The target is a small DUF2442 domain-containing protein from Pseudomonadota, and the binder is an antibody Fv, made of a heavy-chain and a light-chain variable domain.

Target sequence: MKLRQFEQQQNYIFGLTFANGEFIETDLTPLIKDHVNATELASARIDQDWGCLEFKDGAVDIEPDTLYKWAKSHISPPH

Starting design: VH: QVQLVQSGAEVKKPGESVKVSCKASGYIFIFHELHWVRQAPGQGLEWMGWILALFDSTQYNEKFKGRVTITADKSTSTAYMELSSLRSEDTAVYYCARGPYGLQYWGQGTTVTVSS VL: DIQMTQSPSSLSASVGDRVTITCKASQNIGNYLAWYQQKPGKAPKLLISSGNRLQSGVPSRFSGSGSGTDFTLTISSLQPEDFATYFCQQSYNGRYTFGQGTKVEIK

Residues are numbered sequentially along each chain, not by an antibody numbering scheme. The site on the target includes a strand segment (V60, D61, I62) that leads through E63 into a helix carrying P64, D65, T66, K69 and W70. Around it lie helical L31 and I32 and the loop residues M1, K2, H35, D49 and W50. At the start, CDR-H1 lies along the strand, CDR-H2 faces the helices, and CDR-H3 and the light chain gather around W50 and the N-terminus.

All structures and binding outcomes here are computed, and nothing has been measured. Each mutant is built from and compared with the parent, the best design up to that point.

## Mutant 1: heavy-chain E33N

Heavy-chain E33N, in CDR-H1, scores above the starting design. The original glutamate makes a backbone hydrogen bond to target E63, but also puts a negative charge close to target E63 and D65. Asparagine keeps the hydrogen bond without the charge, so relief of repulsion is the likely benefit. Nearby, heavy-chain F31 gains contact with target D61, and heavy-chain H32 gains a hydrogen bond to target E63. This mutant becomes the parent.

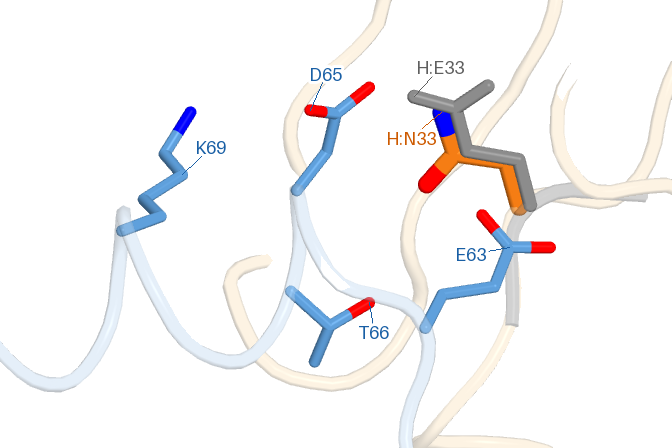
Heavy-chain E33N near target E63 and D65, with the old side chain in gray, the new one in orange and target residues in blue. Each close-up shows one of several predicted models, with close polar atoms joined by dashes; the text goes by what most predictions agree on, which may be fewer bonds.

## Mutant 2: heavy-chain F55I

With heavy-chain F55I in CDR-H2, the design falls far below the parent. Phenylalanine rests against target K69 and W70, whereas isoleucine reaches only K69. The shorter, branched side chain seems to give up the aromatic contact with W70 and offer nothing in exchange. F55 stays.

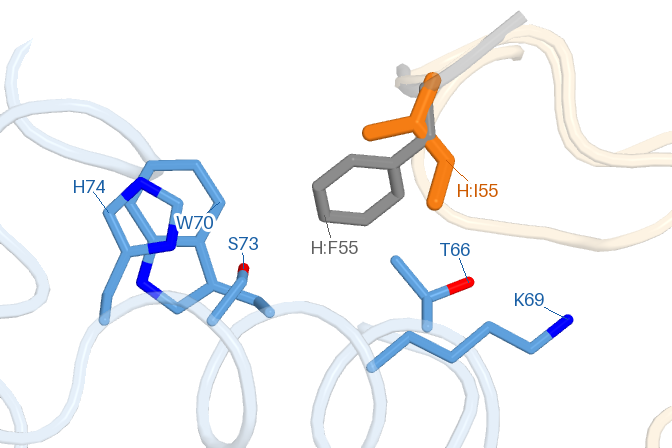
Heavy-chain F55I beside target K69 and W70.

## Mutant 3: heavy-chain F55D

Heavy-chain F55D scores about level with the parent. Aspartate also loses target W70, but it forms a salt bridge with target K69. That charge pair plausibly makes up for the missing ring, as isoleucine could not, so quite different chemistries can serve at one position. With no gain, the parent is unchanged.

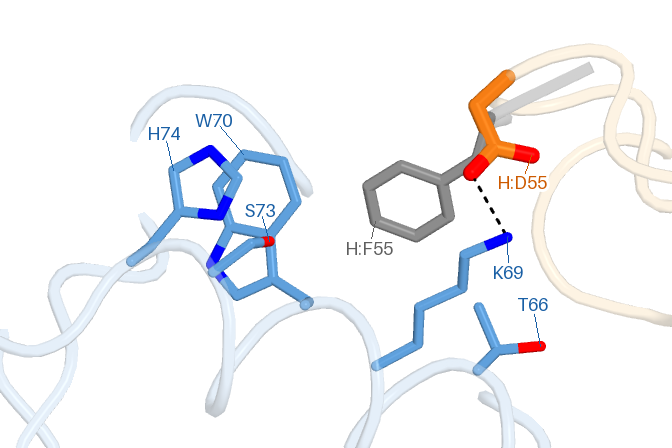
Heavy-chain F55D with target K69 and W70.

## Mutant 4: heavy-chain G99R

The CDR-H3 replacement heavy-chain G99R is far inferior by the score. Glycine only grazes target E63, while arginine forms a salt bridge with it and lies against target W50. Heavy-chain Y101 also picks up target D47.

These gains come with losses in the other heavy-chain loops: F31 leaves target D61, H32 loses its hydrogen bond to target E63, and L54 leaves target L31. The bulky arginine may shift how the antibody sits, at a cost that a salt bridge cannot repay. G99 is kept.

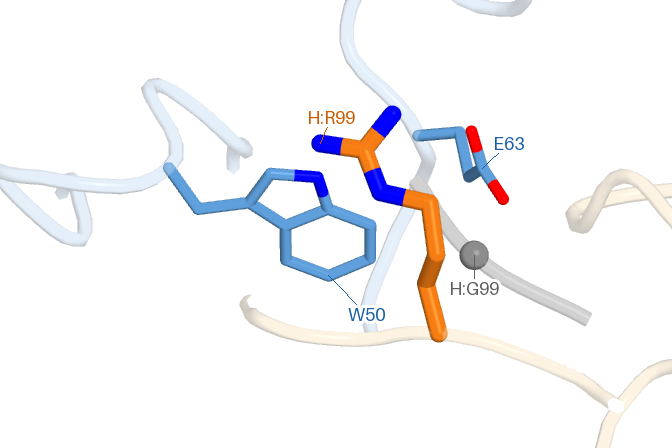
Heavy-chain G99R with target W50 and E63.

## Mutant 5: heavy-chain L54I + light-chain S49T

Heavy-chain L54I + light-chain S49T scores below the parent. In CDR-H2, leucine sits against target L31, but isoleucine only brushes L31 and T66. In the light-chain framework, threonine touches target W50 just as serine does. Heavy-chain F55 gains target T66, while the F31 and H32 contacts acquired in mutant 1 disappear. A looser fit at L31 is a reasonable suspect, though neither replacement is tested alone. Both are dropped.

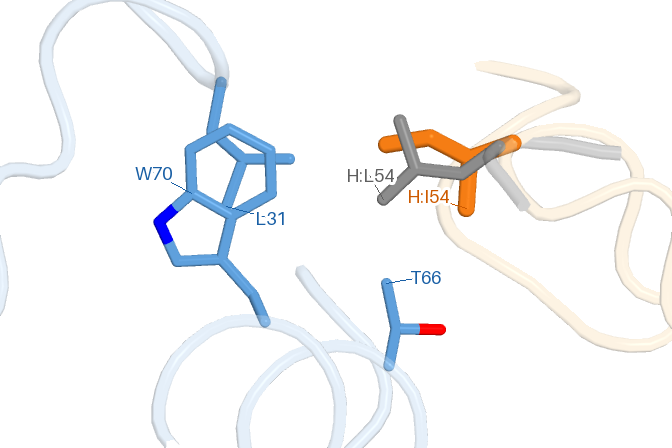
Heavy-chain L54I near target L31, T66 and W70.

## Mutant 6: heavy-chain G102A + Q104R

By the score, heavy-chain G102A + Q104R is superior to the parent. Both positions are in CDR-H3, facing target W50. Alanine's methyl group turns a glancing contact into real packing, and arginine lies against the tryptophan as glutamine did. An indole ring suits both a small nonpolar neighbour and a flat, positive guanidinium group, so either replacement could be responsible. The two go forward together in the new parent.

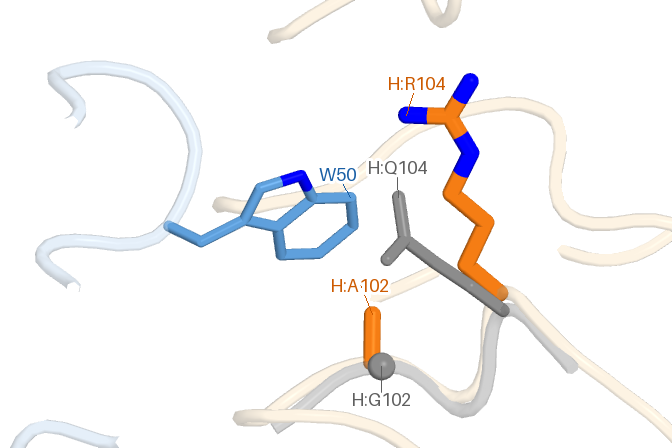
Heavy-chain G102A + Q104R around target W50.

## Mutant 7: heavy-chain N33E + light-chain R53I

Combining heavy-chain N33E + light-chain R53I puts the design far below the parent. Glutamate again brings negative charge next to target E63 and D65. In CDR-L2, isoleucine still touches target D49 but cannot form arginine's salt bridge. Heavy-chain H32 loses its hydrogen bond to target E63 and light-chain Q55 leaves target W50, although heavy-chain R98 gains a salt bridge with target D61.

Both replacements look electrostatically unfavourable. Mutant 1 independently argues against the glutamate, but the share due to R53I is unknown. Neither is kept.

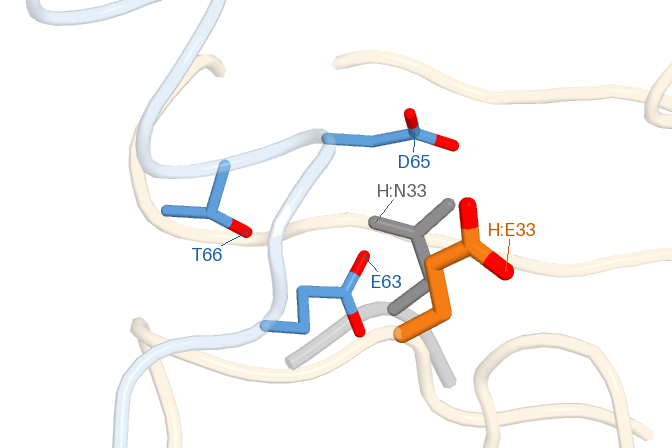
Heavy-chain N33E next to target E63, D65 and T66.

## Mutant 8: light-chain Y32I

Light-chain Y32I, in CDR-L1, leaves the score essentially unchanged. Tyrosine lies against target K2, which isoleucine scarcely reaches. This contact apparently contributes little to predicted binding, a reminder that residues at an interface do not all matter equally. The parent keeps Y32.

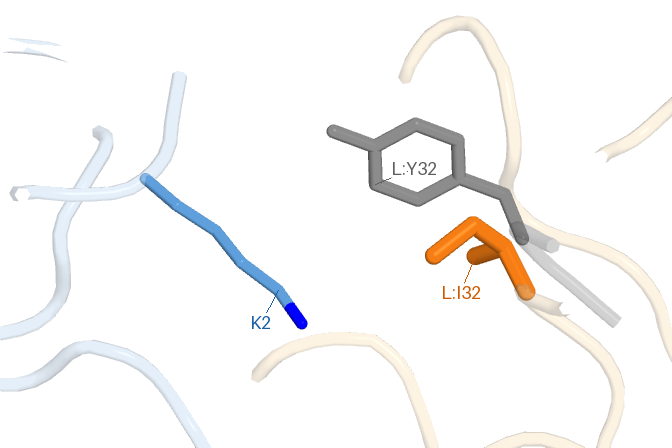
Light-chain Y32I beside target K2.

## Mutant 9: heavy-chain F55K + P100L

Heavy-chain F55K + P100L scores far below the parent. In the parent, F55 meets target K69 and W70, and P100 in CDR-H3 nestles among target W50, C52, E63 and P64. The mutant cannot be placed reliably on the target, so there are no new contacts to interpret. Lysine might repel K69, and leucine might crowd the site or relax a loop that proline stiffens, but these are only guesses. Both replacements are discarded.

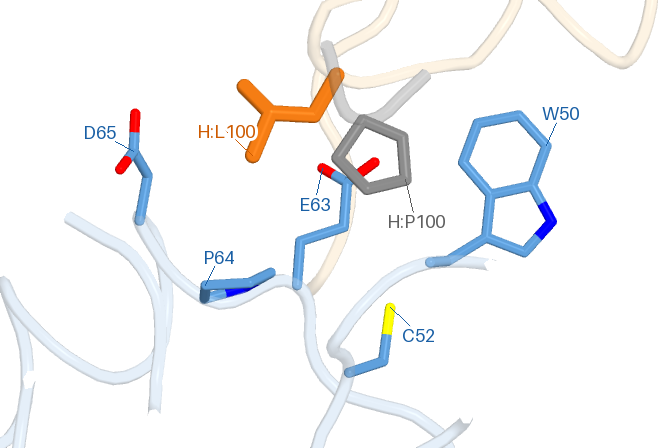
Heavy-chain P100L with target W50, C52, E63 and P64.

## Mutant 10: light-chain G51A

The score for light-chain G51A is about the same as the parent's. Neither glycine nor alanine at this CDR-L2 position makes a consistent contact with the target. The added methyl group appears to be tolerated but has nothing to engage, and it is not carried forward.

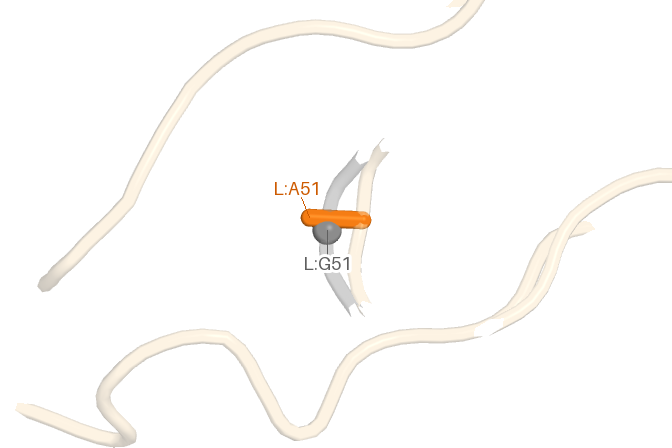
Light-chain G51A, with no target residue close enough to be drawn.

## Mutant 11: heavy-chain F31I + L52M

The pair heavy-chain F31I + L52M proves far inferior by the score. In CDR-H1, F31 fits among target L31, I32, H35, D61 and I62, while its backbone hydrogen-bonds to target E63 and T66. Isoleucine retains only the L31 contact. In CDR-H2, methionine touches target T66 much as leucine does.

The disturbance spreads: heavy-chain I28 leaves target V60, N33 loses its backbone bond to target E63, and P100 leaves target P64. New contacts elsewhere with target W50 and W70 do not compensate. Losing the ring as an anchor is the likeliest cause, although L52M may contribute. The parent stands.

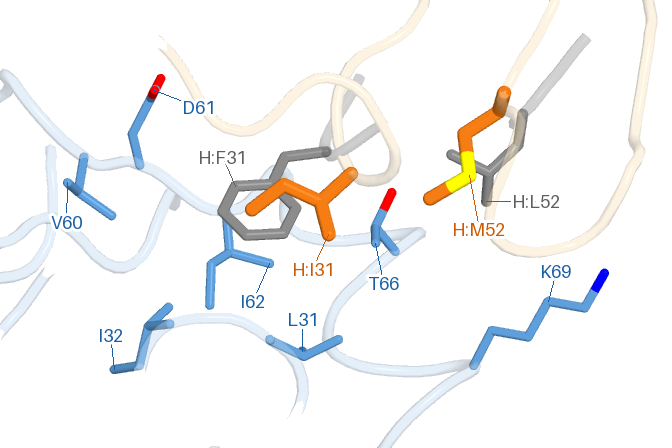
Heavy-chain F31I + L52M with target L31, I32, I62 and T66.

## Mutant 12: heavy-chain Y101V

On its own, heavy-chain Y101V scores far below the parent. This CDR-H3 tyrosine lies against target K2 and P64 and hydrogen-bonds to target D65 and the backbone of M1. Valine, short and without a polar group, loses all of these and just skims target W50. Light-chain Q55 also loses contact with W50. The position seems to need both the reach of the ring and its hydrogen-bonding hydroxyl, and Y101 is retained.

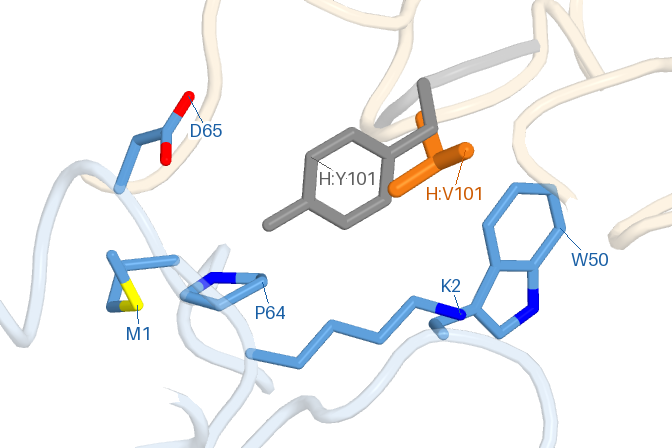
Heavy-chain Y101V with target M1, K2, W50, P64 and D65.

## Mutant 13: heavy-chain H32N + F55N

Heavy-chain H32N + F55N is inferior to the parent by the score. In CDR-H1, asparagine preserves histidine's hydrogen bond to the backbone of target D61 and still touches E63, but loses the other hydrogen bonds to these acids. At position 55, asparagine has no lasting target contact, offering neither the ring of phenylalanine nor the charge of aspartate. Heavy-chain R98 gains a salt bridge with target D61, and light-chain Y32 leaves target K2. Either replacement could explain the decline, and neither is kept.

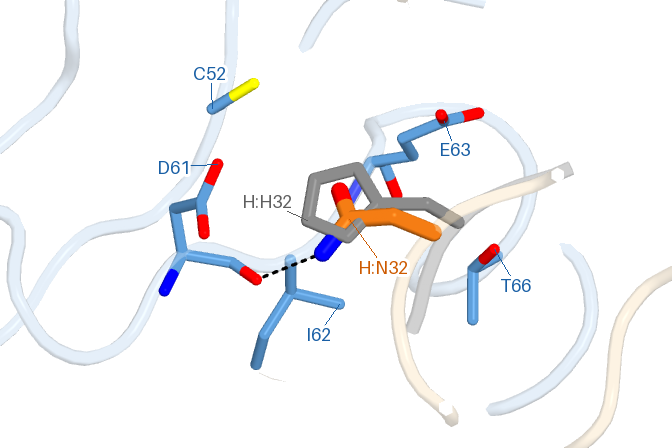
Heavy-chain H32N beside target D61, I62 and E63.

## Mutant 14: heavy-chain L52D

Heavy-chain L52D lifts the score above the parent's. Leucine simply rests against target T66, whereas aspartate hydrogen-bonds to it and forms a salt bridge with target K69. A carboxylate probably suits this polar face of the helix better than a hydrocarbon does.

The surrounding heavy-chain contacts adjust: N33 gains a further hydrogen bond to target E63 as H32 loses its own, and L54 gains contact with target T66 as F31 loses its backbone bond there. This mutant becomes the parent.

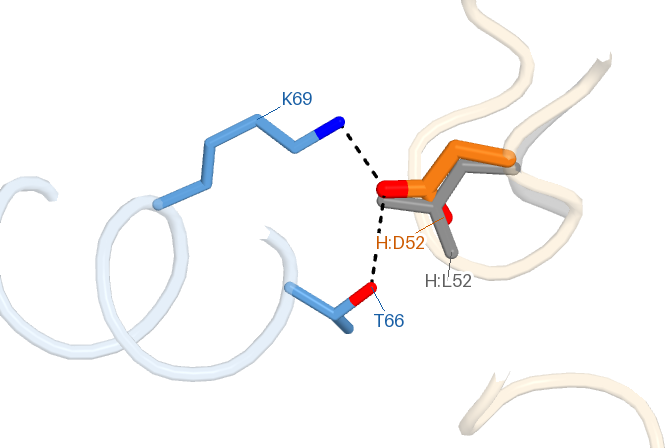
Heavy-chain L52D with target T66 and K69.

## Mutant 15: heavy-chain Y101V + R104K

Heavy-chain Y101V + R104K scores below the parent. Valine again gives up target M1, K2, P64 and D65, this time settling against W50. Lysine keeps arginine's charge but not its steady contact with W50. Heavy-chain N33 loses a hydrogen bond to target E63, heavy-chain P100 leaves target P64, and light-chain Y32 leaves target K2.

Given mutant 12, the missing tyrosine could account for the decline. The drop is smaller here, but the parent differs too, so this does not show that lysine helps. Neither replacement is adopted.

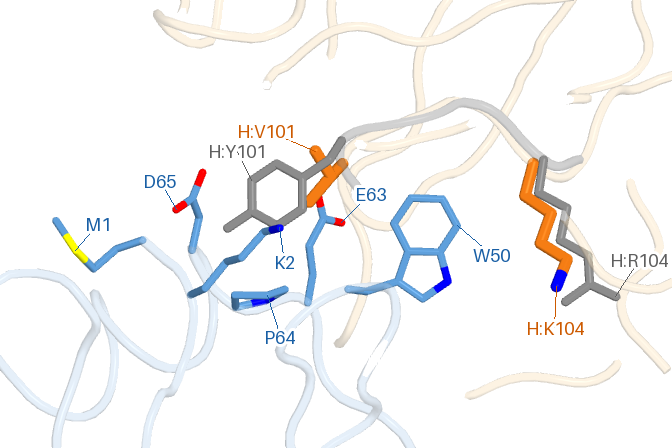
Heavy-chain Y101V + R104K with target M1, K2, W50, P64 and D65.

## The resulting design

The best design is mutant 14, which carries heavy-chain E33N + L52D + G102A + Q104R and the original light chain. It scores far above the starting design, and its interface is predicted with confidence. In that model, heavy-chain S57 also hydrogen-bonds to target K69.

Final design: VH: QVQLVQSGAEVKKPGESVKVSCKASGYIFIFHNLHWVRQAPGQGLEWMGWIDALFDSTQYNEKFKGRVTITADKSTSTAYMELSSLRSEDTAVYYCARGPYALRYWGQGTTVTVSS VL: DIQMTQSPSSLSASVGDRVTITCKASQNIGNYLAWYQQKPGKAPKLLISSGNRLQSGVPSRFSGSGSGTDFTLTISSLQPEDFATYFCQQSYNGRYTFGQGTKVEIK

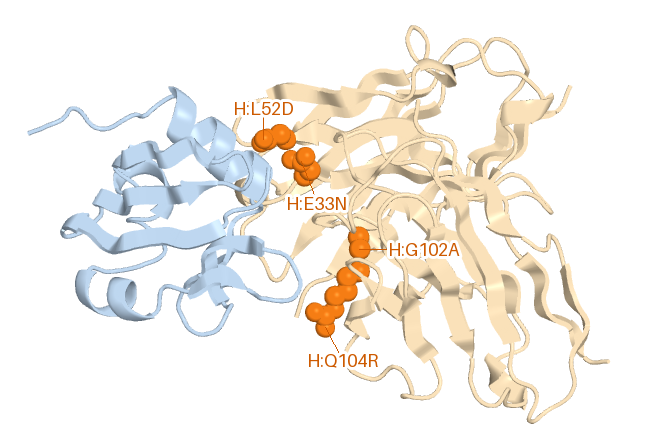
The whole final complex, with the target in pale blue, the binder in pale orange and side chains that differ from the start as orange spheres.

## What this target wants

The predictions favor an interface carried mainly by the heavy chain, with aromatic anchors. Heavy-chain Y101 links the target's N-terminus to P64 and D65, and heavy-chain F31 fills the patch around target L31, I32 and I62, though the evidence for F31 comes from a paired replacement. Heavy-chain F55 covers target K69 and W70, and aspartate does about as well there in the one background tested. Isoleucine or valine is a poor prospect at any of these positions.

Charge is best matched locally. The predictions favor neutral asparagine over glutamate at heavy-chain 33, beside target E63 and D65, but aspartate at heavy-chain 52, beside target T66 and K69. Around target W50, they favor heavy-chain A102 and R104 as a pair, and disfavor bulky arginine at heavy-chain 99 despite its salt bridge.

Heavy-chain H32, L54 and P100 and light-chain R53 are sensible to keep, although each is changed only alongside another replacement. Light-chain positions 32 and 51 accept the replacements tried, with no predicted gain in binding.